An arginine in a loop between two helices is the landmark of this site on a GatB/YqeY domain-containing protein from a Caldilineaceae bacterium. Lysines, other arginines and a small hydrophobic patch surround it. The binder is an antibody Fv. All structures and outcomes here are model predictions, and none has been measured.

Target: MSIIILRERMSQDLRTAMKHRDKVAVSLLRTLMATLDNAEAVAVDHANLPKVPTTERYEVARKELTPDEIQQLLERELADRQCTRNEYVALGLTEEVTRLETEIELIAAYL

Starting design: VH: QVQLQQSGTELKKPGASVKISCKATGYTVTDYIMEWIKQRPGHGLEWIGEIDPQDSSTNYNENFKGKATFTANTSSNTVYMQLSSLTSEDSAVYYCARLDIEMNNDYWGQGTLVTVSA VL: DIVMTQSQKFMSTSVGDRVSVTCKASQNVENFLAWYQEKPGQSPKTLIYSATSRASGVPDRFTGSASGTDFTLTITNVQSEDLAEYFCQQYYSIPETFGGGTKLEIK

Backbone model:
Amino acid sequence: MSIIILRERMSQDLRTAMKHRDKVAVSLLRTLMATLDNAEAVAVDHANLPKVPTTERYEVARKELTPDEIQQLLERELADRQCTRNEYVALGLTEEVTRLETEIELIAAYL
Amino acid sequence: QVQLQQSGTELKKPGASVKISCKATGYTVTDYIMEWIKQRPGHGLEWIGEIDPQDSSTNYNENFKGKATFTANTSSNTVYMQLSSLTSEDSAVYYCARLDIEMNNDYWGQGTLVTVSA
Amino acid sequence: DIVMTQSQKFMSTSVGDRVSVTCKASQNVENFLAWYQEKPGQSPKTLIYSATSRASGVPDRFTGSASGTDFTLTITNVQSEDLAEYFCQQYYSIPETFGGGTKLEIK
């Protein structure tokens, strides 16, 4: 799935979640979209750039995520939540387990 | 500059209907959900419901089902609310307000006074 | 439906004072609470969203706070232009509901 198609799908899913006042989905989708934005930002190392006396030299270069990179990112987000869920089951935190199970299902739908 | 411009004051008889417009400028109306809110003196504010102009889907407060109907005309960047079978209980100021994901209602129209009297 | 209660309908104060407008939700609304200011002859304006976040352009003398289902709008160093009615709103679930309002009068 291309990053363009994924962003469009997430944006529509976010809008649907808002209409239903689905707080878990809204929070998760905003987190995922921010994570994608951060992954596409490429830090420019100013030590390796020509020195210029102006205050502005470059925009931060953006890297378009490949389908494989998207899958790896979403799999990491999924695995993190599965790990936390297992810890919360052991602690008997039932409401938090339910929230994480919802988040896991939502992430899996993009894989 | 985002602005929501509502249609003017309405004086109606019981049993009539009224259609209030809310024209958006400064943004494309399909980008945001539009909500409608009723204000009666002494009764505060009531959420009537909302329309998503992108797909025309709606949510109505149960108290206003059958009373209020939302529509949108995306080519004129305008949303509408129609109130049917007017009674004195419908005399109020009606606001449209844009729904922002973070701020909830970030911009409000100027309000439309509807007065229902025999 | 979630009931939002503003127990004080009227409050009177003086310029420079500190006032607190309270709002109680009938059930947990998390932080999905906003405060609105309605000045005479004007439409409502958003002051606070997410229970504690100030909207753009709102002076920092306006502060939102929360404890469980109890929400407070605090105005410090009250100014004459703060003459208004103040409403809370929950947007946790539909129908969204408003408090009955608190009119702040300035002596």

Numbering runs sequentially along each chain. Binder residues are marked heavy or light, and all others belong to the target. Each design is made from the running best, initially the starting design.

## Design 1

True or false: heavy Y32N/I33W/D52S with light F32Y is predicted to favor binding. False; it ranks far worse, with no reliable pose. In the running best, heavy D52 forms salt bridges with R15 and K19, heavy I33 lies against K19, and light F32 against K23. Serine gives up the charge and tryptophan may crowd K19, though neither is tested alone.

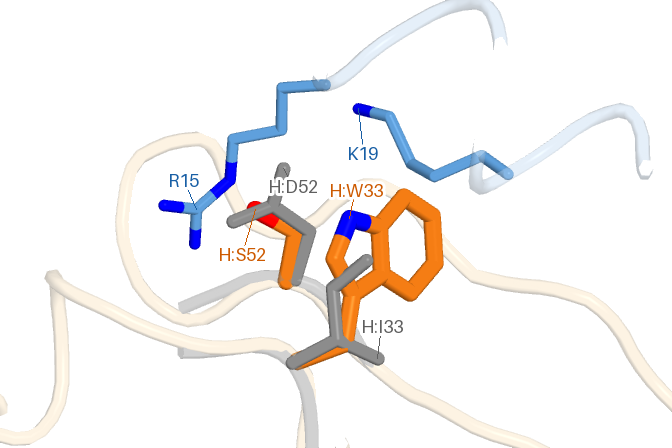
Heavy I33W/D52S overlaid on the earlier pose near R15 and K19, with old side chains gray, new ones orange and target residues blue. These views use one predicted model apiece and draw its polar contacts as dashes; only those that persist from model to model count as bonds in the text.

## Design 2

Would heavy I101Y/E102W with light T52S likely compromise the binder's hold? Yes, severely; the model cannot place this variant with confidence. In CDR-H3, heavy I101 rests on L14, M18, V26 and R30, while heavy E102 pairs with R30. Two large neighboring rings may be hard to fit, and tryptophan cannot keep the salt bridge. Light T52 has no lasting contact to lose.

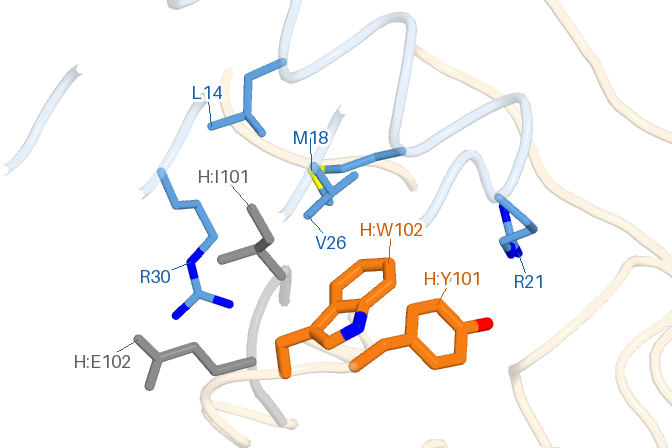
Heavy I101Y/E102W overlaid on the earlier pose near L14, M18, R21, V26 and R30.

## Design 3

What is the expected effect of heavy D31E/I33V/L99V with light E96R? Binding is expected to fall sharply, and no dependable pose emerges. Light E96 is one of three acids around R21, the loop arginine, so the swap plausibly turns attraction into repulsion. The valines also shorten side chains that touch K19 and M18.

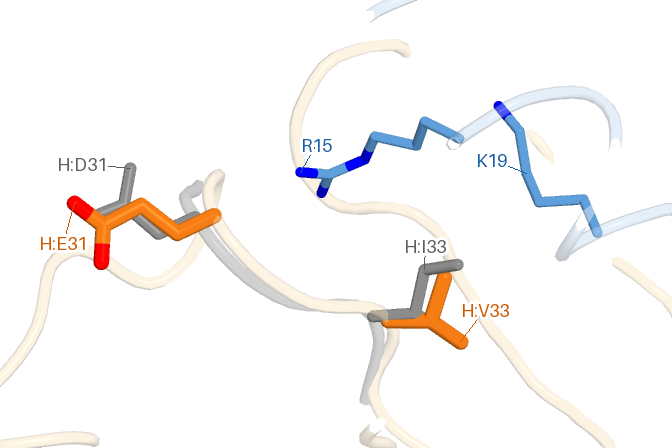
Heavy I33V/D31E overlaid on the earlier pose near R15 and K19.

## Design 4

Is it correct to say that heavy Q54N outperforms the running best? No, it is predicted to underperform. This CDR-H2 glutamine hydrogen-bonds to Q12 and leans on R15. Asparagine, one carbon shorter, only grazes them, which suggests a lack of reach. Across the interface, heavy E102 also loses its hold on R30.

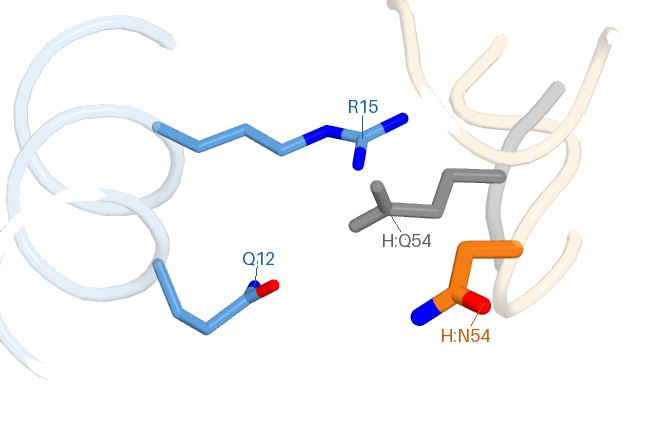
Heavy Q54N beside Q12 and R15.

## Design 5

Is heavy T30P/Y32R/E50P likely to harm binding? Yes, it is predicted to be harmful. Proline at heavy 30 keeps the backbone hydrogen bond to R15, and heavy 32 brushes R15 before and after. The clearest loss is the salt bridge from heavy E50 to R21. A new hydrogen bond from heavy N104 to R21 apparently does not make up for it.

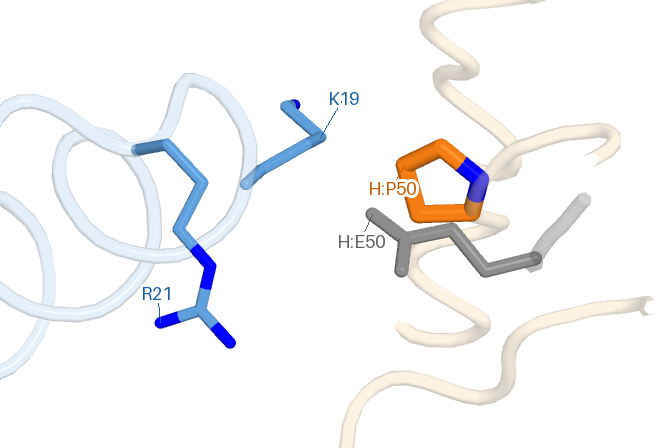
Heavy E50P beside K19 and R21.

## Design 6

True or false: heavy T30W/Q54T with light Y92D is predicted to favor binding. False; it falls far behind, and its pose is uncertain. An acid near K23 sounds attractive, but it replaces the ring of light Y92, which lies against that lysine. Threonine at heavy 54 may also be too short for Q12 and R15, and the effects cannot be separated.

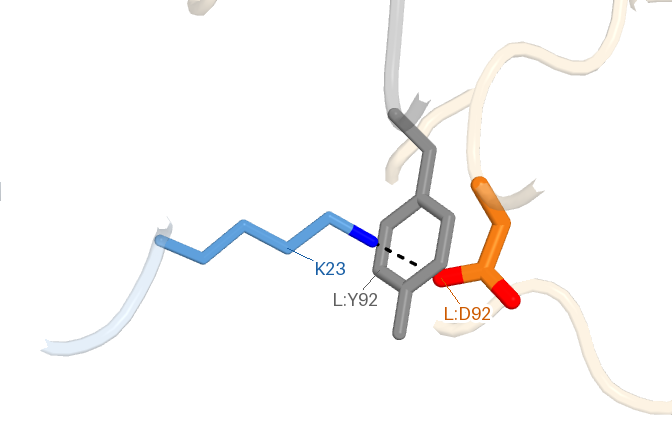
Light Y92D beside K23.

## Design 7

Would heavy I33M/D55Y with light F32Y/Y92F likely compromise the hold? Yes, greatly, leaving no trustworthy pose. The light swaps keep aromatic rings where K23 sits, and heavy 33 stays hydrophobic. The most drastic change, and so the likeliest suspect, is the loss of heavy D55 and its salt bridge to K19.

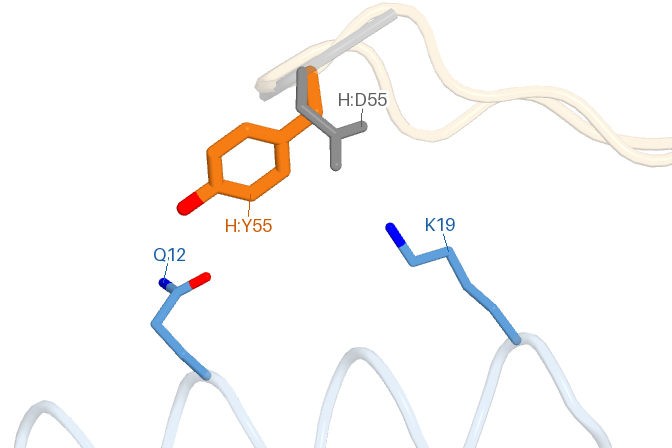
Heavy D55Y overlaid on the earlier pose near Q12 and K19.

## Design 8

What is the expected effect of heavy I101T? It is expected to enhance binding, and becomes the running best. Threonine only skims L14, M18 and R30 and leaves V26, all of which isoleucine pressed against. However, heavy M103 now settles onto M18 and R21. The smaller residue may let CDR-H3 sit differently, so the gain seems to come through a neighbor.

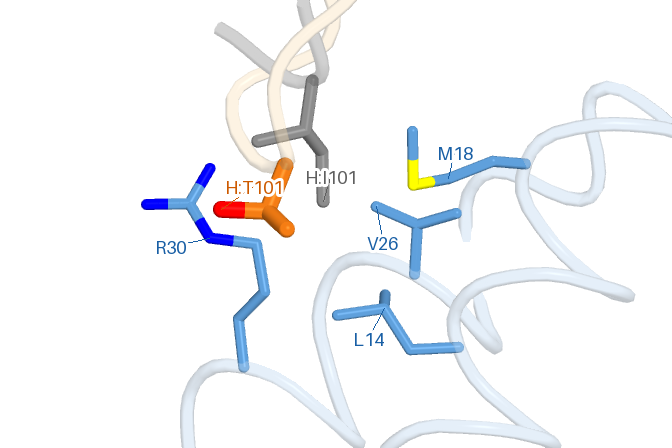
Heavy I101T beside L14, M18, V26 and R30.

## Design 9

Is it correct to say that heavy I33P/E50L/D52Y with light F32H outperforms the running best? No, it is predicted to do far worse and finds no convincing pose. Losing heavy E50 and heavy D52 removes salt bridges to R21, R15 and K19 at once. That could explain the result, though proline may also distort CDR-H1.

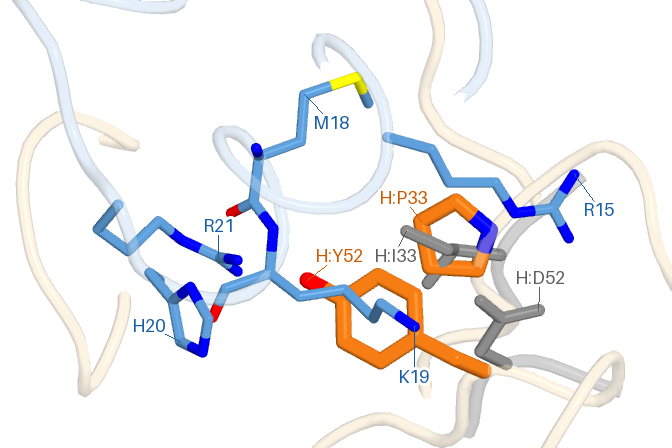
Heavy D52Y/I33P overlaid on the earlier pose near R15, M18, K19, H20 and R21.

## Design 10

Is heavy Q54F/D100N/T101F with light Y91L likely to harm binding? No, it is likely beneficial, and all four swaps carry forward. Heavy F101 sits on L14 and M18, a natural hydrophobic match that threonine hardly reached. Heavy F54 gives up the Q12 hydrogen bond and just brushes R15, while heavy N100 and light L91 graze M18 and R21, respectively. Elsewhere, light E30 gains a salt bridge to the target's R99, and light S50 a hydrogen bond to R30. No single swap can claim the gain.

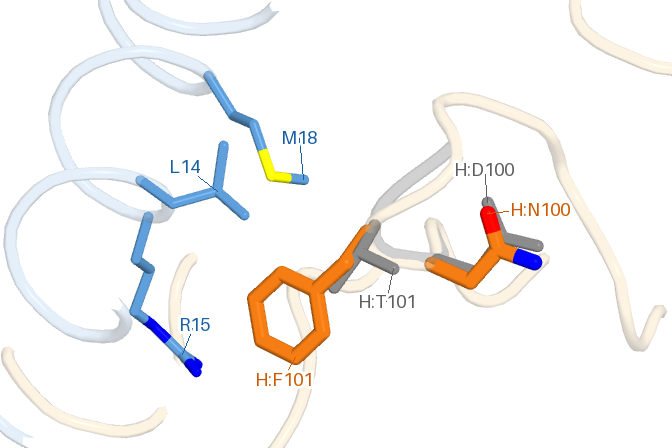
Heavy T101F/D100N beside L14, R15 and M18.

## Design 11

True or false: heavy T30Y/I33E with light Y92Q is predicted to favor binding. False; it ranks far lower. Heavy I33 by now touches both M18 and K19. Glutamate keeps only K19 and forms no salt bridge, suggesting that this spot prefers a hydrophobic group. Light Q92 loses a backbone hydrogen bond to K23, and light S50 lets go of R30. New contacts, including a salt bridge from light E30 to K23, do not rescue the design.

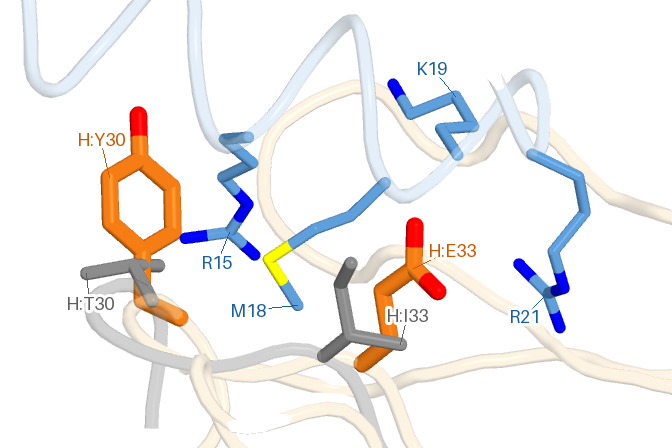
Heavy I33E/T30Y beside R15, M18, K19 and R21.

## Design 12

Would heavy F54W/D55H with light L91I/I94V likely compromise the hold? Yes, badly, and the model settles on no clear pose. Histidine at heavy 55 removes an acid paired with K19, as tyrosine did earlier. Valine at light 94 may also offer R21 less surface to lie on, and the larger ring at heavy 54 could contribute.

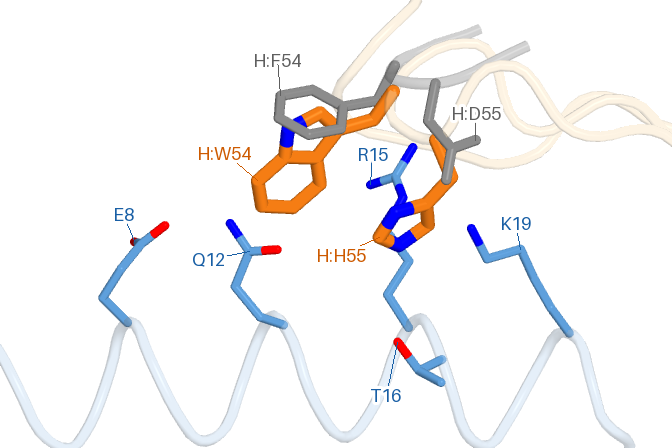
Heavy F54W/D55H overlaid on the earlier pose near E8, Q12, R15, T16 and K19.

## Design 13

What is the expected effect of heavy D31Q/I33L with light F32Q? Binding is expected to improve, and this becomes the running best. Heavy L33 keeps the contacts with M18 and K19. Light Q32 leaves V26 but stays against K23 and adds a hydrogen bond to the R21 backbone, which a phenyl ring cannot make. Heavy F54, L99 and F101 gain packing on R15, R21 and V26, respectively. These gains seem to outweigh the lost links from heavy 31 to R15, heavy N59 to K19, light E30 to R99 and light S50 to R30.

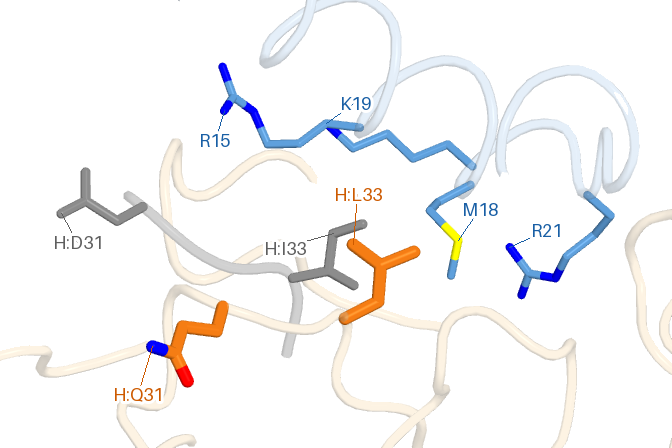
Heavy I33L/D31Q beside R15, M18, K19 and R21.

## Design 14

Is it correct to say that heavy E35S/L99S/M103F outperforms the running best? No, it is predicted to underperform by a wide margin. Heavy E35 pairs with R21, while heavy L99 and M103 press against both R21 and M18. None of the replacements holds a steady contact. The pose shifts and heavy F101 slips off L14 and V26, suggesting that these three residues together seat the target.

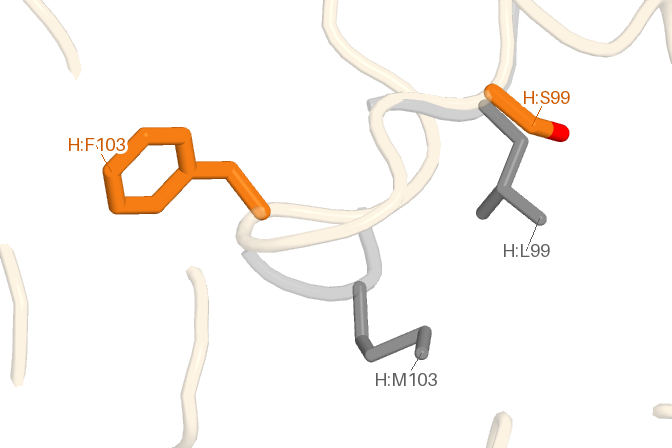
Heavy M103F/L99S, with the old binder overlaid on the new pose and no target residue close enough to draw.

## Design 15

Is heavy D52K/D55K/F101L with light S93F likely to harm binding? Yes, very harmful by prediction, with no credible pose. Two lysines replace the acids that hold R15 and K19, probably repelling them. Leucine may also cover less of the patch under heavy F101, but the charge reversals obscure its effect.

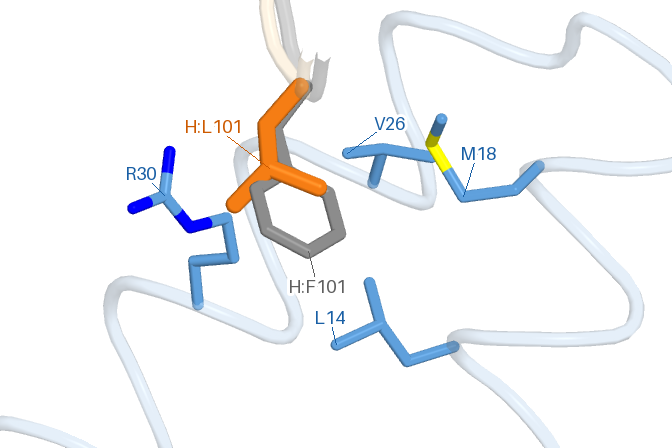
Heavy F101L overlaid on the earlier pose near L14, M18, V26 and R30.

## What the target wants

The overall best is design 13, which carries heavy D31Q/I33L/Q54F/D100N/I101F and light F32Q/Y91L. It is predicted to bind far better than the start, with a confidently modelled interface.

Final design: VH: QVQLQQSGTELKKPGASVKISCKATGYTVTQYLMEWIKQRPGHGLEWIGEIDPFDSSTNYNENFKGKATFTANTSSNTVYMQLSSLTSEDSAVYYCARLNFEMNNDYWGQGTLVTVSA VL: DIVMTQSQKFMSTSVGDRVSVTCKASQNVENQLAWYQEKPGQSPKTLIYSATSRASGVPDRFTGSASGTDFTLTITNVQSEDLAEYFCQQLYSIPETFGGGTKLEIK

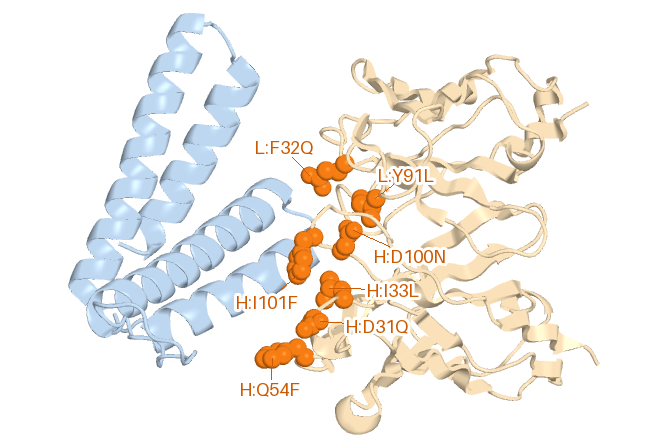
The final complex, with the target pale blue, the binder pale orange and side chains that differ from the start as orange spheres.

The predictions favor acids facing the site's positive charges: heavy E35, heavy E50 and light E96 around R21, heavy D52 between R15 and K19, and heavy D55 at K19. K23 pairs with heavy E102 and hydrogen-bonds to light S50.

They also favor hydrophobic side chains beside those acids. Heavy L33, L99 and M103 cover M18, light I94 flanks R21, and heavy F54 lies on R15. Heavy F101 spans L14, M18, V26 and R30, although threonine also beats isoleucine there, so size alone is no guide. At light 32, a glutamine can reach the R21 backbone.

The main thing to avoid is removing or reversing the acids around R15, K19 and R21, since every design that does so ranks lower. Charge at heavy 33, shorter polar residues at heavy 54, and disturbing heavy L99 and M103 also look unfavorable. Most of these swaps come in groups, so the overall pattern is firmer than the verdict on any one position.